# Designing a nanobody against a response regulator domain

The target was a response regulatory domain-containing protein, with this sequence: MSRILIVDDSPTEMFRFKEILAKHGFDVLEANNGADGVTIAQAEQPDLILMDVVMPGVNGFQATRQITRGDKTKHIPVVIVSTKDQDIDRVWGKRQGATDYLTKPIEEMLLIDVIKQNLDTE

The binder was a nanobody, which started as: ELQLVESGGGLVQAGGSLTVSCAASGRTLSDFVTGWSRQAPGKERELVAVIFLDGSLWYADTVKGRFTISRDNAKNTLYLQMNSLKPEDTAMYYCAAFDARGDLTTYWGQGTQVTVSG

Predicted starting complex, target first:
């Protein structure tokens, strides 16, 4: 059973993602800020990370770079899920090492399809 | 405060070439991720070309091979050389600077119009 780390500081978004992922047979790990997301990725070795961008302190772009450049975590696919939807946000997210970029609000089936695609390539 | 002023737009025939410029003042362009976006009538603004902080380049697929972005740090000026222009390249072209140290706060110029006839 694949373990998905969700990094998001919104309790409402966290609850929604947890329900969607549990419905589709995934185990869920939670972090509510970018710094904790990096720490938990290192300690728990999730199979995939869903990363919000807009967070105080370490934002999602910065957390993604730390994960994708870190020796212990660079193998973990990071999918950004964010309200930031400009072309530069998508280009910048991919450049930080994210394997995909999804804009909120995201449909349940699209989210699941992207997760499965990223898990299949690893 | 960073200010961006585009120039060099105009009317050009299909297949022709044009270079647009963006003079920056108040801040140093090389401290930013810099680039060009464009907006055609009735369309959303589209990112065209970017220079990242490490000097590497990015181009949209629609312009790759035809457009070249460059920056002259001594003049604090960003350029977009556009070759093999097509009518679909007609747009208002905007210089942009993106503050990559944060969440990409964006500074825009007022734009320069490029019109490709034929």
């Amino acid at each position: 059973m694949s373990r998905i780390l969700i990094v998001d500081d919104s309790p409402t978004e966290m609850f929604r993602f947890k329900e969607i992922l549990a419905k589709h047979g995934f185990d869920v790990l939670e972090a509510n800020n970018g710094a904790d997301g990096v720490t938990i990725a290192q300690a728990e070795q999730p199979d995939l990370i869903l990363m919000d961008v807009v967070m105080p302190g370490v934002n999602g772009f910065q957390a993604t770079r730390q994960i994708t450049r870190g020796d212990k975590t660079k193998h973990i696919p990071v999918v950004i899920v964010s309200t930031k939807d400009q072309d530069i946000d998508r280009v910048w997210g991919k450049r930080q090492g994210a394997t995909d970029y999804l804009t909120k609000p995201i449909e349940e089936m699209l989210l699941i399809d992207v997760i499965k695609q990223n898990l299949d390539t690893e | 405060e960073l200010q961006l002023v585009e120039s060099g737009g105009g009317l050009v025939q299909a297949g022709g070439s044009l270079t647009v410029s963006c003079a920056a003042s108040g801040r140093t362009l090389s401290d930013f991720v810099t680039g060009w976006s464009r907006q055609a009538p009735g369309k959303e603004r589209e990112l065209v070309a970017v220079i990242f902080l490490d000097g590497s380049l990015w181009y949209a697929d629609t312009v790759k091979g035809r457009f070249t972005i460059s920056r002259d740090n001594a003049k604090n000026t960003l350029y977009l050389q556009m070759n093999s222009l097509k009518p679909e390249d007609t747009a208002m072209y905007y210089c942009a600077a993106f503050d990559a140290r944060g969440d990409l706060t964006t500074y825009w110029g007022q734009g320069t119009q490029v019109t490709v006839s034929g």

The site on the target combined a helical hydrophobic patch (Phe61, Ile88, Val91, Trp92) with polar and charged residues, including Gln62, Arg65 and Arg95 in helices and Asn59 and Lys84 in loops. The nanobody met it with its three binding loops, CDR1 to CDR3, and framework residue Leu47.

Every structure and outcome here was predicted, and none was measured. Numbering is sequential along each chain and follows no antibody scheme. Edited residues always belong to the binder, and the residues they contact to the target.

1. The first design combined Phe52Leu in CDR2 with Phe98Met in CDR3. Phe52 had rested on target Val91, Trp92 and Arg95, and Phe98 on Ile88. Predicted affinity was essentially unchanged, so the starting sequence remained the working design. Leu52 lost Val91, while the flexible Met98 added Phe61 and Trp92, so a loss and a gain may have cancelled.

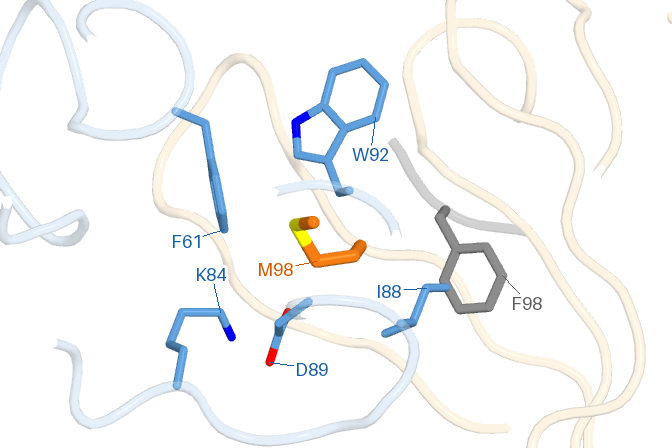
Phe98Met near target Phe61, Ile88 and Trp92, with the old side chain gray, the new one orange and target residues blue. Throughout, dashed lines are the polar contacts of just the one model drawn; the text follows the consensus of the predictions, so the two can differ.

2. Val33Leu in CDR1 and Ala100Trp in CDR3 enlarged two residues that lay against target Trp92. The predicted effect was negative. Both kept that contact, and Trp100 added packing against Phe61 and Gln62 and a backbone hydrogen bond to Asn59. These gains did not explain the result, though the extra bulk may have fitted poorly.

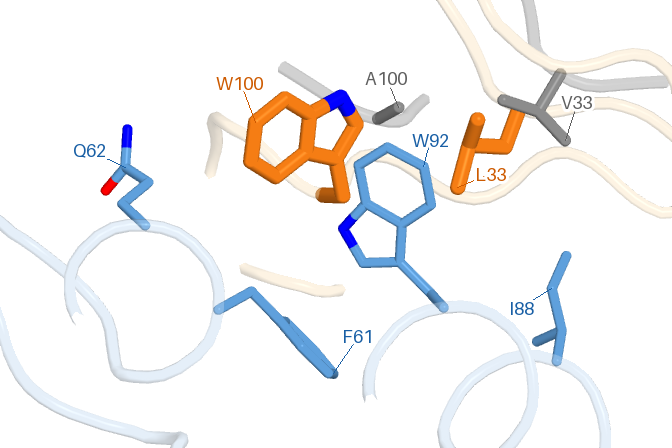
Ala100Trp and Val33Leu with target Phe61, Gln62, Ile88 and Trp92.

3. Phe52Ile replaced the ring lying across target Val91, Trp92 and Arg95, and Asp103Gln changed a CDR3 residue whose backbone hydrogen-bonded to Lys84. This design came out far behind in the prediction. Ile52 missed Val91, and Gln103 had no stable partner. Binder Asp54 also lost its salt bridge to Arg95, and Leu47 its backbone hydrogen bond to Asp87, suggesting a disturbance beyond the edited positions.

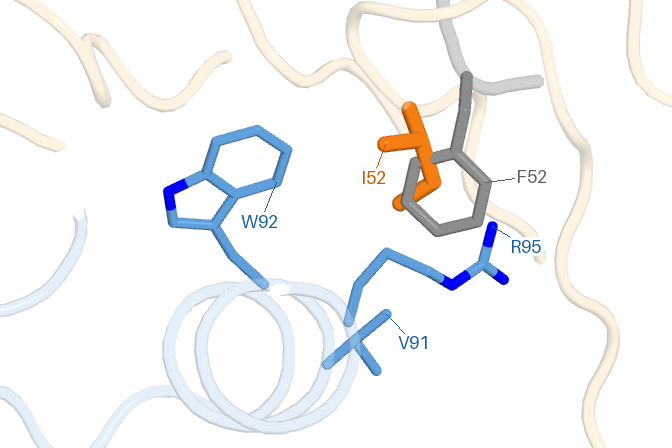
Phe52Ile beside target Val91, Trp92 and Arg95.

4. Phe52Leu removed the same ring, this time alongside Ser56Thr in CDR2, where serine had hydrogen-bonded to target Arg95. The modelled interface deteriorated. Thr56 preserved the bond, but neither Leu52 nor binder Leu47 packed against Val91. Uncovering that hydrophobic side chain was a plausible cost, with no Met98 to compensate.

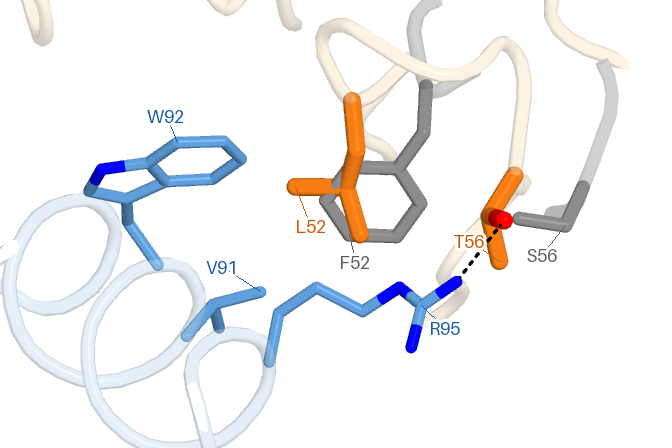
Phe52Leu and Ser56Thr with target Val91, Trp92 and Arg95.

5. Asp103Leu and Leu104His altered neighbors in CDR3. Asp103 had bonded through its backbone to target Lys84, while Leu104 sat among Phe61, Ile88 and Trp92. Predicted affinity was much lower. The binder could not be placed reliably, so its new contacts were unknown, but polar histidine was probably a poor match for the hydrophobic patch.

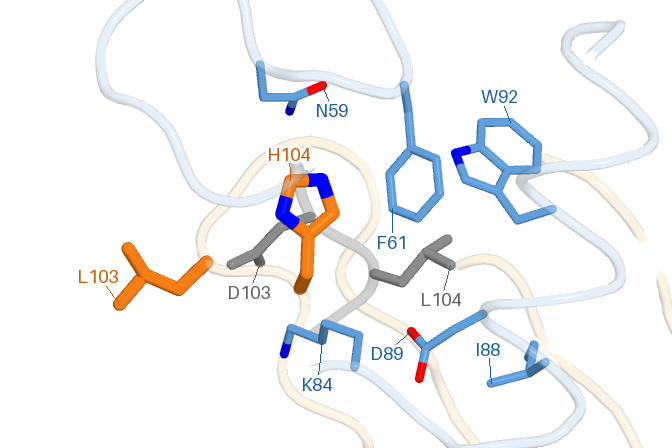
Leu104His and Asp103Leu with target Phe61, Lys84, Ile88 and Trp92.

6. Val50Ile lengthened a CDR2 residue that grazed target Ile88, and Ala100Gly removed a methyl group resting on Trp92. The pair was expected to reduce affinity. Ile50 reached Val91, but binder Trp58 lost its contact there, and Gly100 only skimmed the surface. Lost packing or a more flexible CDR3 could have been responsible.

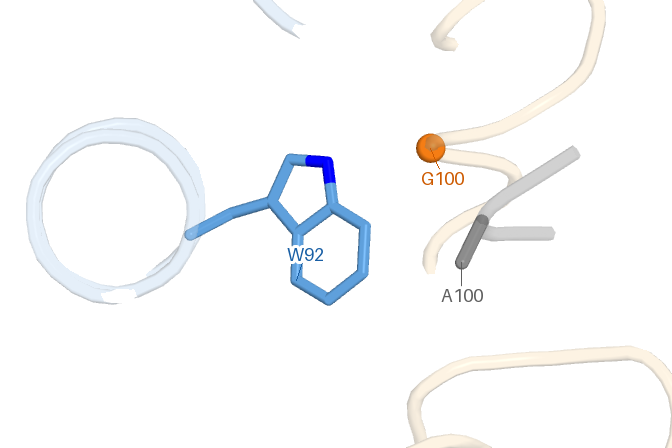
Ala100Gly beside target Trp92.

7. Ser56Gly removed the hydroxyl bonded to target Arg95, and Arg101Asp reversed the charge of a CDR3 residue that brushed Gln62. Predicted affinity was higher, and this became the working design. Gly56 and Asp101 made only marginal contact with those same partners, so direct contacts did not explain the gain. One possibility was that a negative charge better suited the neighborhood of target Arg65.

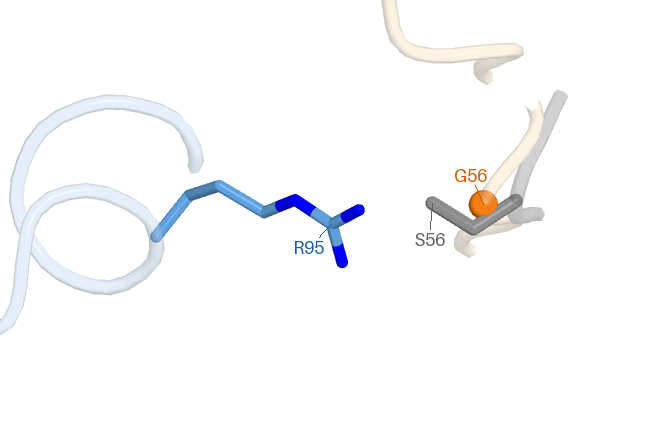
Ser56Gly beside target Arg95.

8. Asp54Leu and Gly56Glu moved a negative charge along CDR2. Asp54 had formed a salt bridge with target Arg95, which Gly56 scarcely reached. The predicted effect was strongly negative. Leu54 found no lasting contact, while Glu56 packed against Arg95 and formed its own salt bridge. Apparently the relocated bridge could not replace the original, or position 56 tolerated a long side chain poorly.

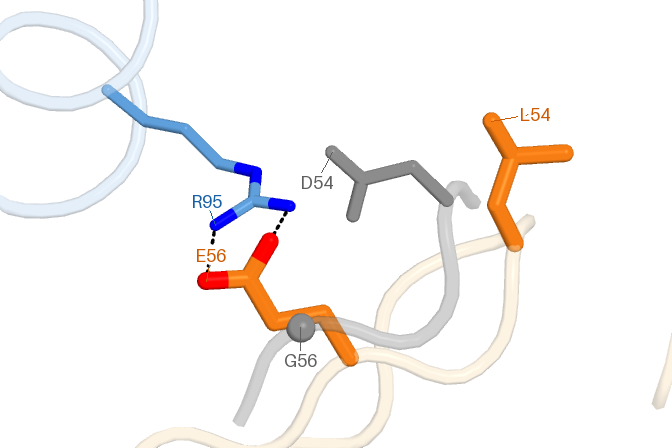
Gly56Glu and Asp54Leu with target Arg95.

9. Phe52Gln put an amide in place of the ring on target Val91, Trp92 and Arg95, and Asp103Glu lengthened the residue whose backbone bonded to Lys84. The design came out behind in the prediction. The binder shifted, Gln52 lacked the Val91 contact, Glu103 had no steady partner, and binder Leu104 left Ile88. Reduced hydrophobic coverage at these spots may have outweighed new packing elsewhere.

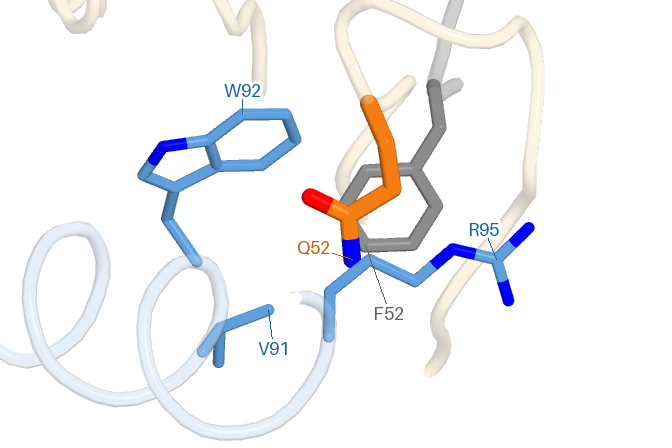
Phe52Gln with target Val91, Trp92 and Arg95.

10. Phe52Leu was next paired with Leu104Glu. Phe52 had covered target Val91, Trp92 and Arg95, and Leu104 had touched Phe61, Ile88, Asp89 and Trp92. The edits were expected to reduce affinity sharply, and no dependable binding arrangement emerged. Since Phe52Leu had appeared in milder outcomes, suspicion fell on placing glutamate among hydrophobic residues and near the acidic Asp89.

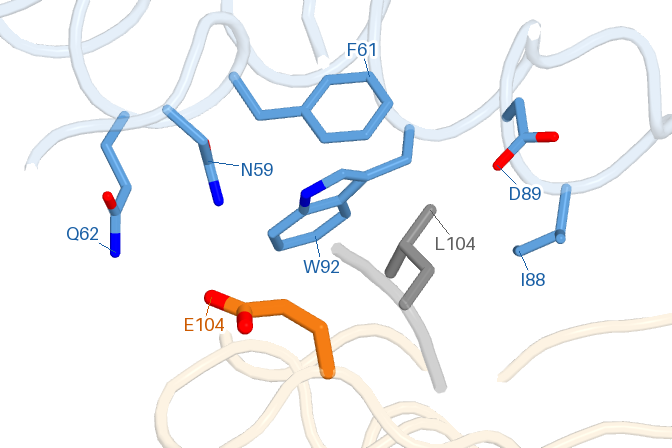
Leu104Glu, overlaid on the earlier design's pose, with target Phe61, Ile88, Asp89 and Trp92.

11. Gly56Tyr and Gly102Ala gave side chains to two glycines, the first at the fringe of target Arg95 and the second hydrogen-bonded through its backbone to Asn59. Predicted affinity was lower. Tyr56 lay against Arg95, but Ala102 lost the bond. Glycine permits backbone shapes that other residues resist, which may have mattered in either loop.

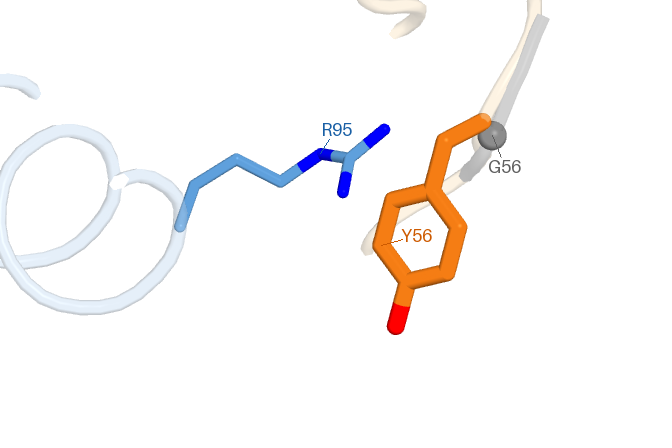
Gly56Tyr beside target Arg95.

12. Val50Phe and Asp101Ser changed residues in light contact with target Ile88 and Gln62, respectively. The modelled interface deteriorated markedly. Phe50 packed against Ile88, and Ser101 stayed peripheral. Binder Leu47, Gly102 and Asp103 lost their backbone hydrogen bonds to the target, although Leu104 gained one to Lys84. The large ring may have unsettled the fit, and losing the negative charge may have added to the cost.

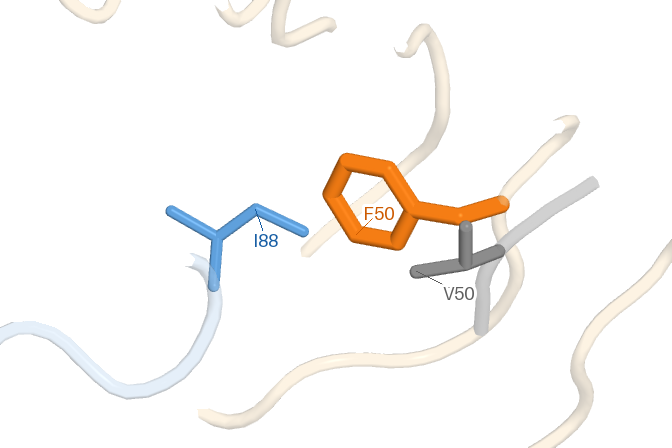
Val50Phe beside target Ile88.

13. Thr34Met in CDR1 and Leu53Pro in CDR2 replaced residues with no consistent target contact. The design came out ahead in the prediction, and both edits entered the working design. Met34 still had no steady partner, but Pro53 settled against Trp92. The binder shifted, bringing its Val33 onto Ile88 and its Phe98 onto Phe61 and Lys84, while Gly102 and Asp103 gave up their backbone bonds and Leu104 left Ile88. Proline may have stiffened CDR2 in a useful shape, though an indirect effect of Met34 was also possible.

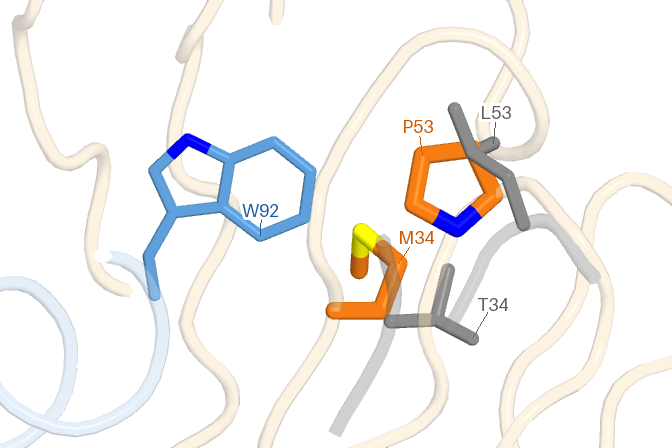
Leu53Pro and Thr34Met with target Trp92.

14. Phe98Asn replaced a ring that now touched target Phe61, Lys84, Ile88 and Trp92. Ala100Val enlarged a residue that rested on Trp92 and bonded through its backbone to Asn59. The predicted effect was negative. Val100 retained those contacts, whereas Asn98 traded the ring's packing for a hydrogen bond to Asp89, probably a poor exchange on a hydrophobic surface.

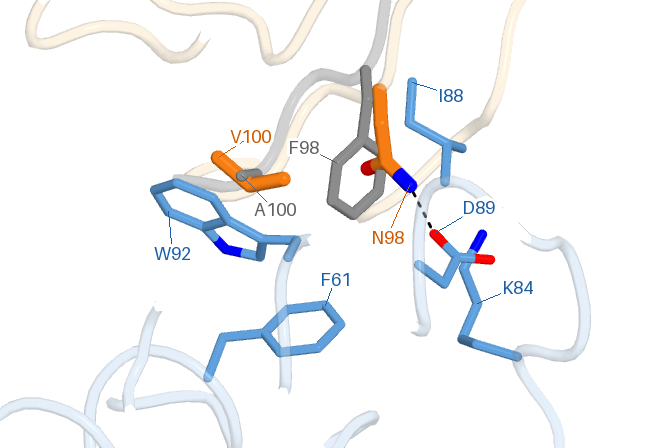
Phe98Asn and Ala100Val with target Phe61, Lys84, Ile88, Asp89 and Trp92.

15. Phe98Leu replaced the same ring with an aliphatic side chain, and Thr105Arg changed a CDR3 residue without a stable target partner. The pair was expected to enhance affinity and joined the working design. Leu98 kept Ile88 and Trp92, and Arg105 just brushed Lys84. Binder Leu104 gained target Val53, while Leu47 lost its backbone bond to Asp87. Leucine perhaps preserved the essential packing while letting CDR3 settle, but neither edit was tested alone.

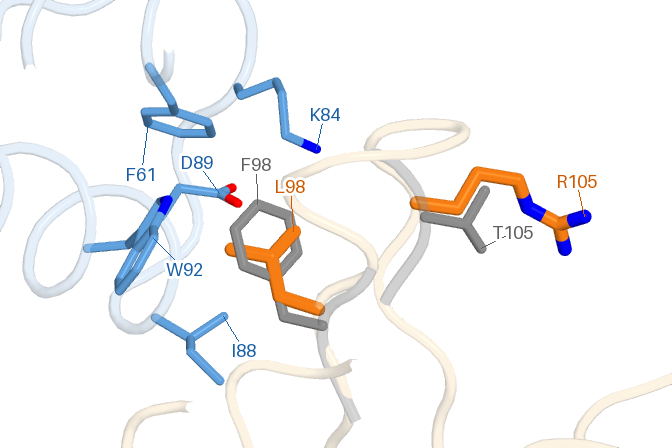
Phe98Leu and Thr105Arg with target Phe61, Lys84, Ile88 and Trp92.

16. Phe52Glu put an acid in place of the ring on target Val91, Trp92 and Arg95. Asp101Ala removed an acid that by now hydrogen-bonded to Gln62 and formed a salt bridge with Arg65. Predicted affinity was lower. Glu52 paired with Arg95 but lost Val91, binder Asp54 lost its own bridge, and Ala101 kept neither polar bond. The new charge pair seemingly did not repay those losses.

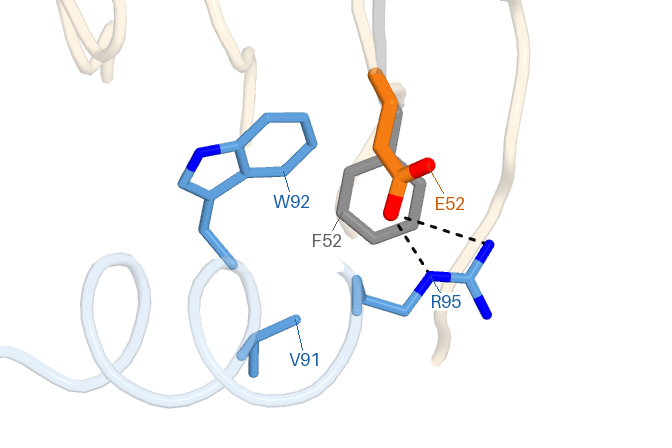
Phe52Glu with target Val91, Trp92 and Arg95.

17. Asp54Arg and Asp101Leu replaced the acids paired with target Arg95 and Arg65, respectively. The modelled interface deteriorated. Both salt bridges disappeared, Arg54 lay near the similarly charged Arg65, and Leu101 simply leaned on Gln62. Poorer charge complementarity was the likely cause.

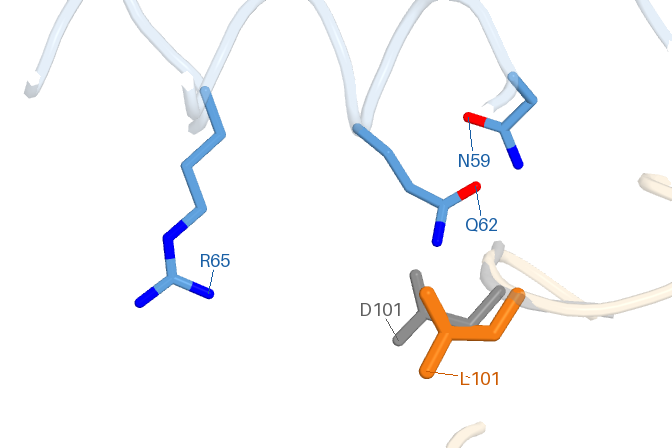
Asp101Leu with target Asn59, Gln62 and Arg65.

18. Phe52His introduced a smaller, more polar ring at the contact with target Val91, Trp92 and Arg95. Thr106Gln lengthened a CDR3 residue that skirted Gln86, Ile88 and Asp89. The design came out far behind in the prediction. Gln106 packed against Gln86 and hydrogen-bonded to Asp89, but His52 missed Val91 and binder Asp101 lost its bond to Gln62. Weaker hydrophobic packing at position 52 may again have contributed.

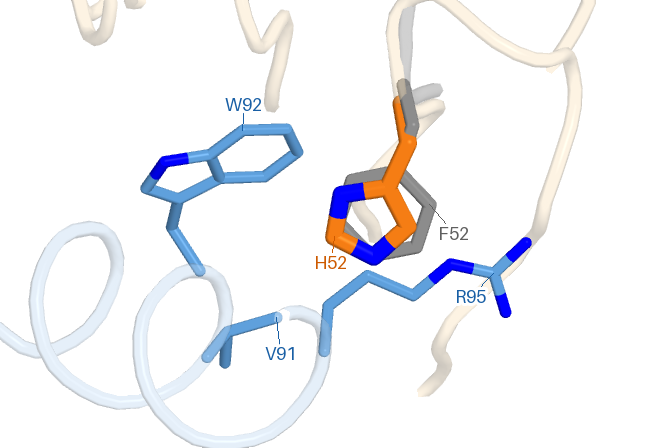
Phe52His with target Val91, Trp92 and Arg95.

19. Phe52Trp enlarged the ring on target Val91, Trp92 and Arg95, while Thr106Ser trimmed the residue bordering Gln86, Ile88 and Asp89. Predicted affinity was much lower. Trp52 kept the same partners and Ser106 remained peripheral, so the contacts did not explain the drop. The larger ring may have fitted awkwardly, or threonine may have supported the loop's shape.

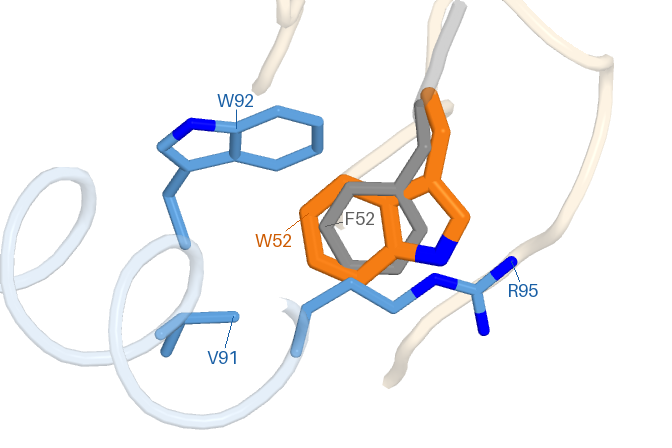
Phe52Trp with target Val91, Trp92 and Arg95.

Design 15 was the best overall, with a confidently modelled interface and predicted affinity far higher than at the start. It carried Thr34Met, Leu53Pro, Ser56Gly, Phe98Leu, Arg101Asp and Thr105Arg, giving this sequence: ELQLVESGGGLVQAGGSLTVSCAASGRTLSDFVMGWSRQAPGKERELVAVIFPDGGLWYADTVKGRFTISRDNAKNTLYLQMNSLKPEDTAMYYCAALDADGDLRTYWGQGTQVTVSG

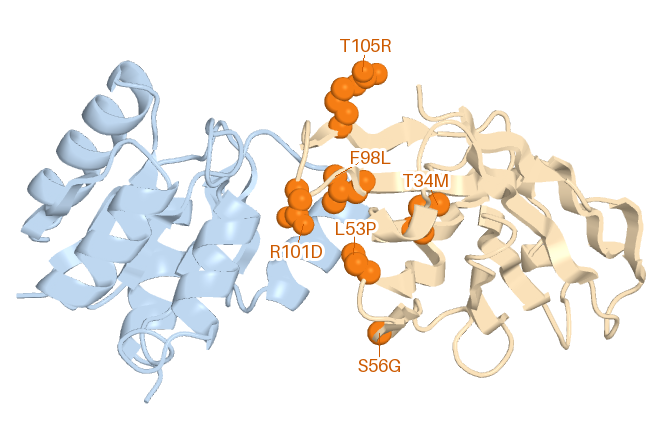
The final complex, with the target pale blue, the binder pale orange and side chains that differ from the start as orange spheres.

Against this target, the predictions favored closely fitted hydrophobic side chains flanked by acids, although paired edits left each residue's role an inference. Binder Val33, Phe52, Pro53, Leu98 and Ala100 surrounded target Trp92, while binder Leu47, Phe52 and Trp58 covered Val91. Binder Leu104 lay against target Phe61, Val53 and Val54. The binder's Asp54 and Asp101 paired with target Arg95 and Arg65.

The predictions also favored keeping phenylalanine at binder position 52, leucine at 98 and 104, alanine at 100, valine at 50 and glycine at 56 and 102. They disfavored designs that put polar residues at 52, 98 or 104, added bulk at 50, 56 or 100, or removed the acid at 54 or 101. A new hydrogen bond or salt bridge generally did not make up for lost hydrophobic packing.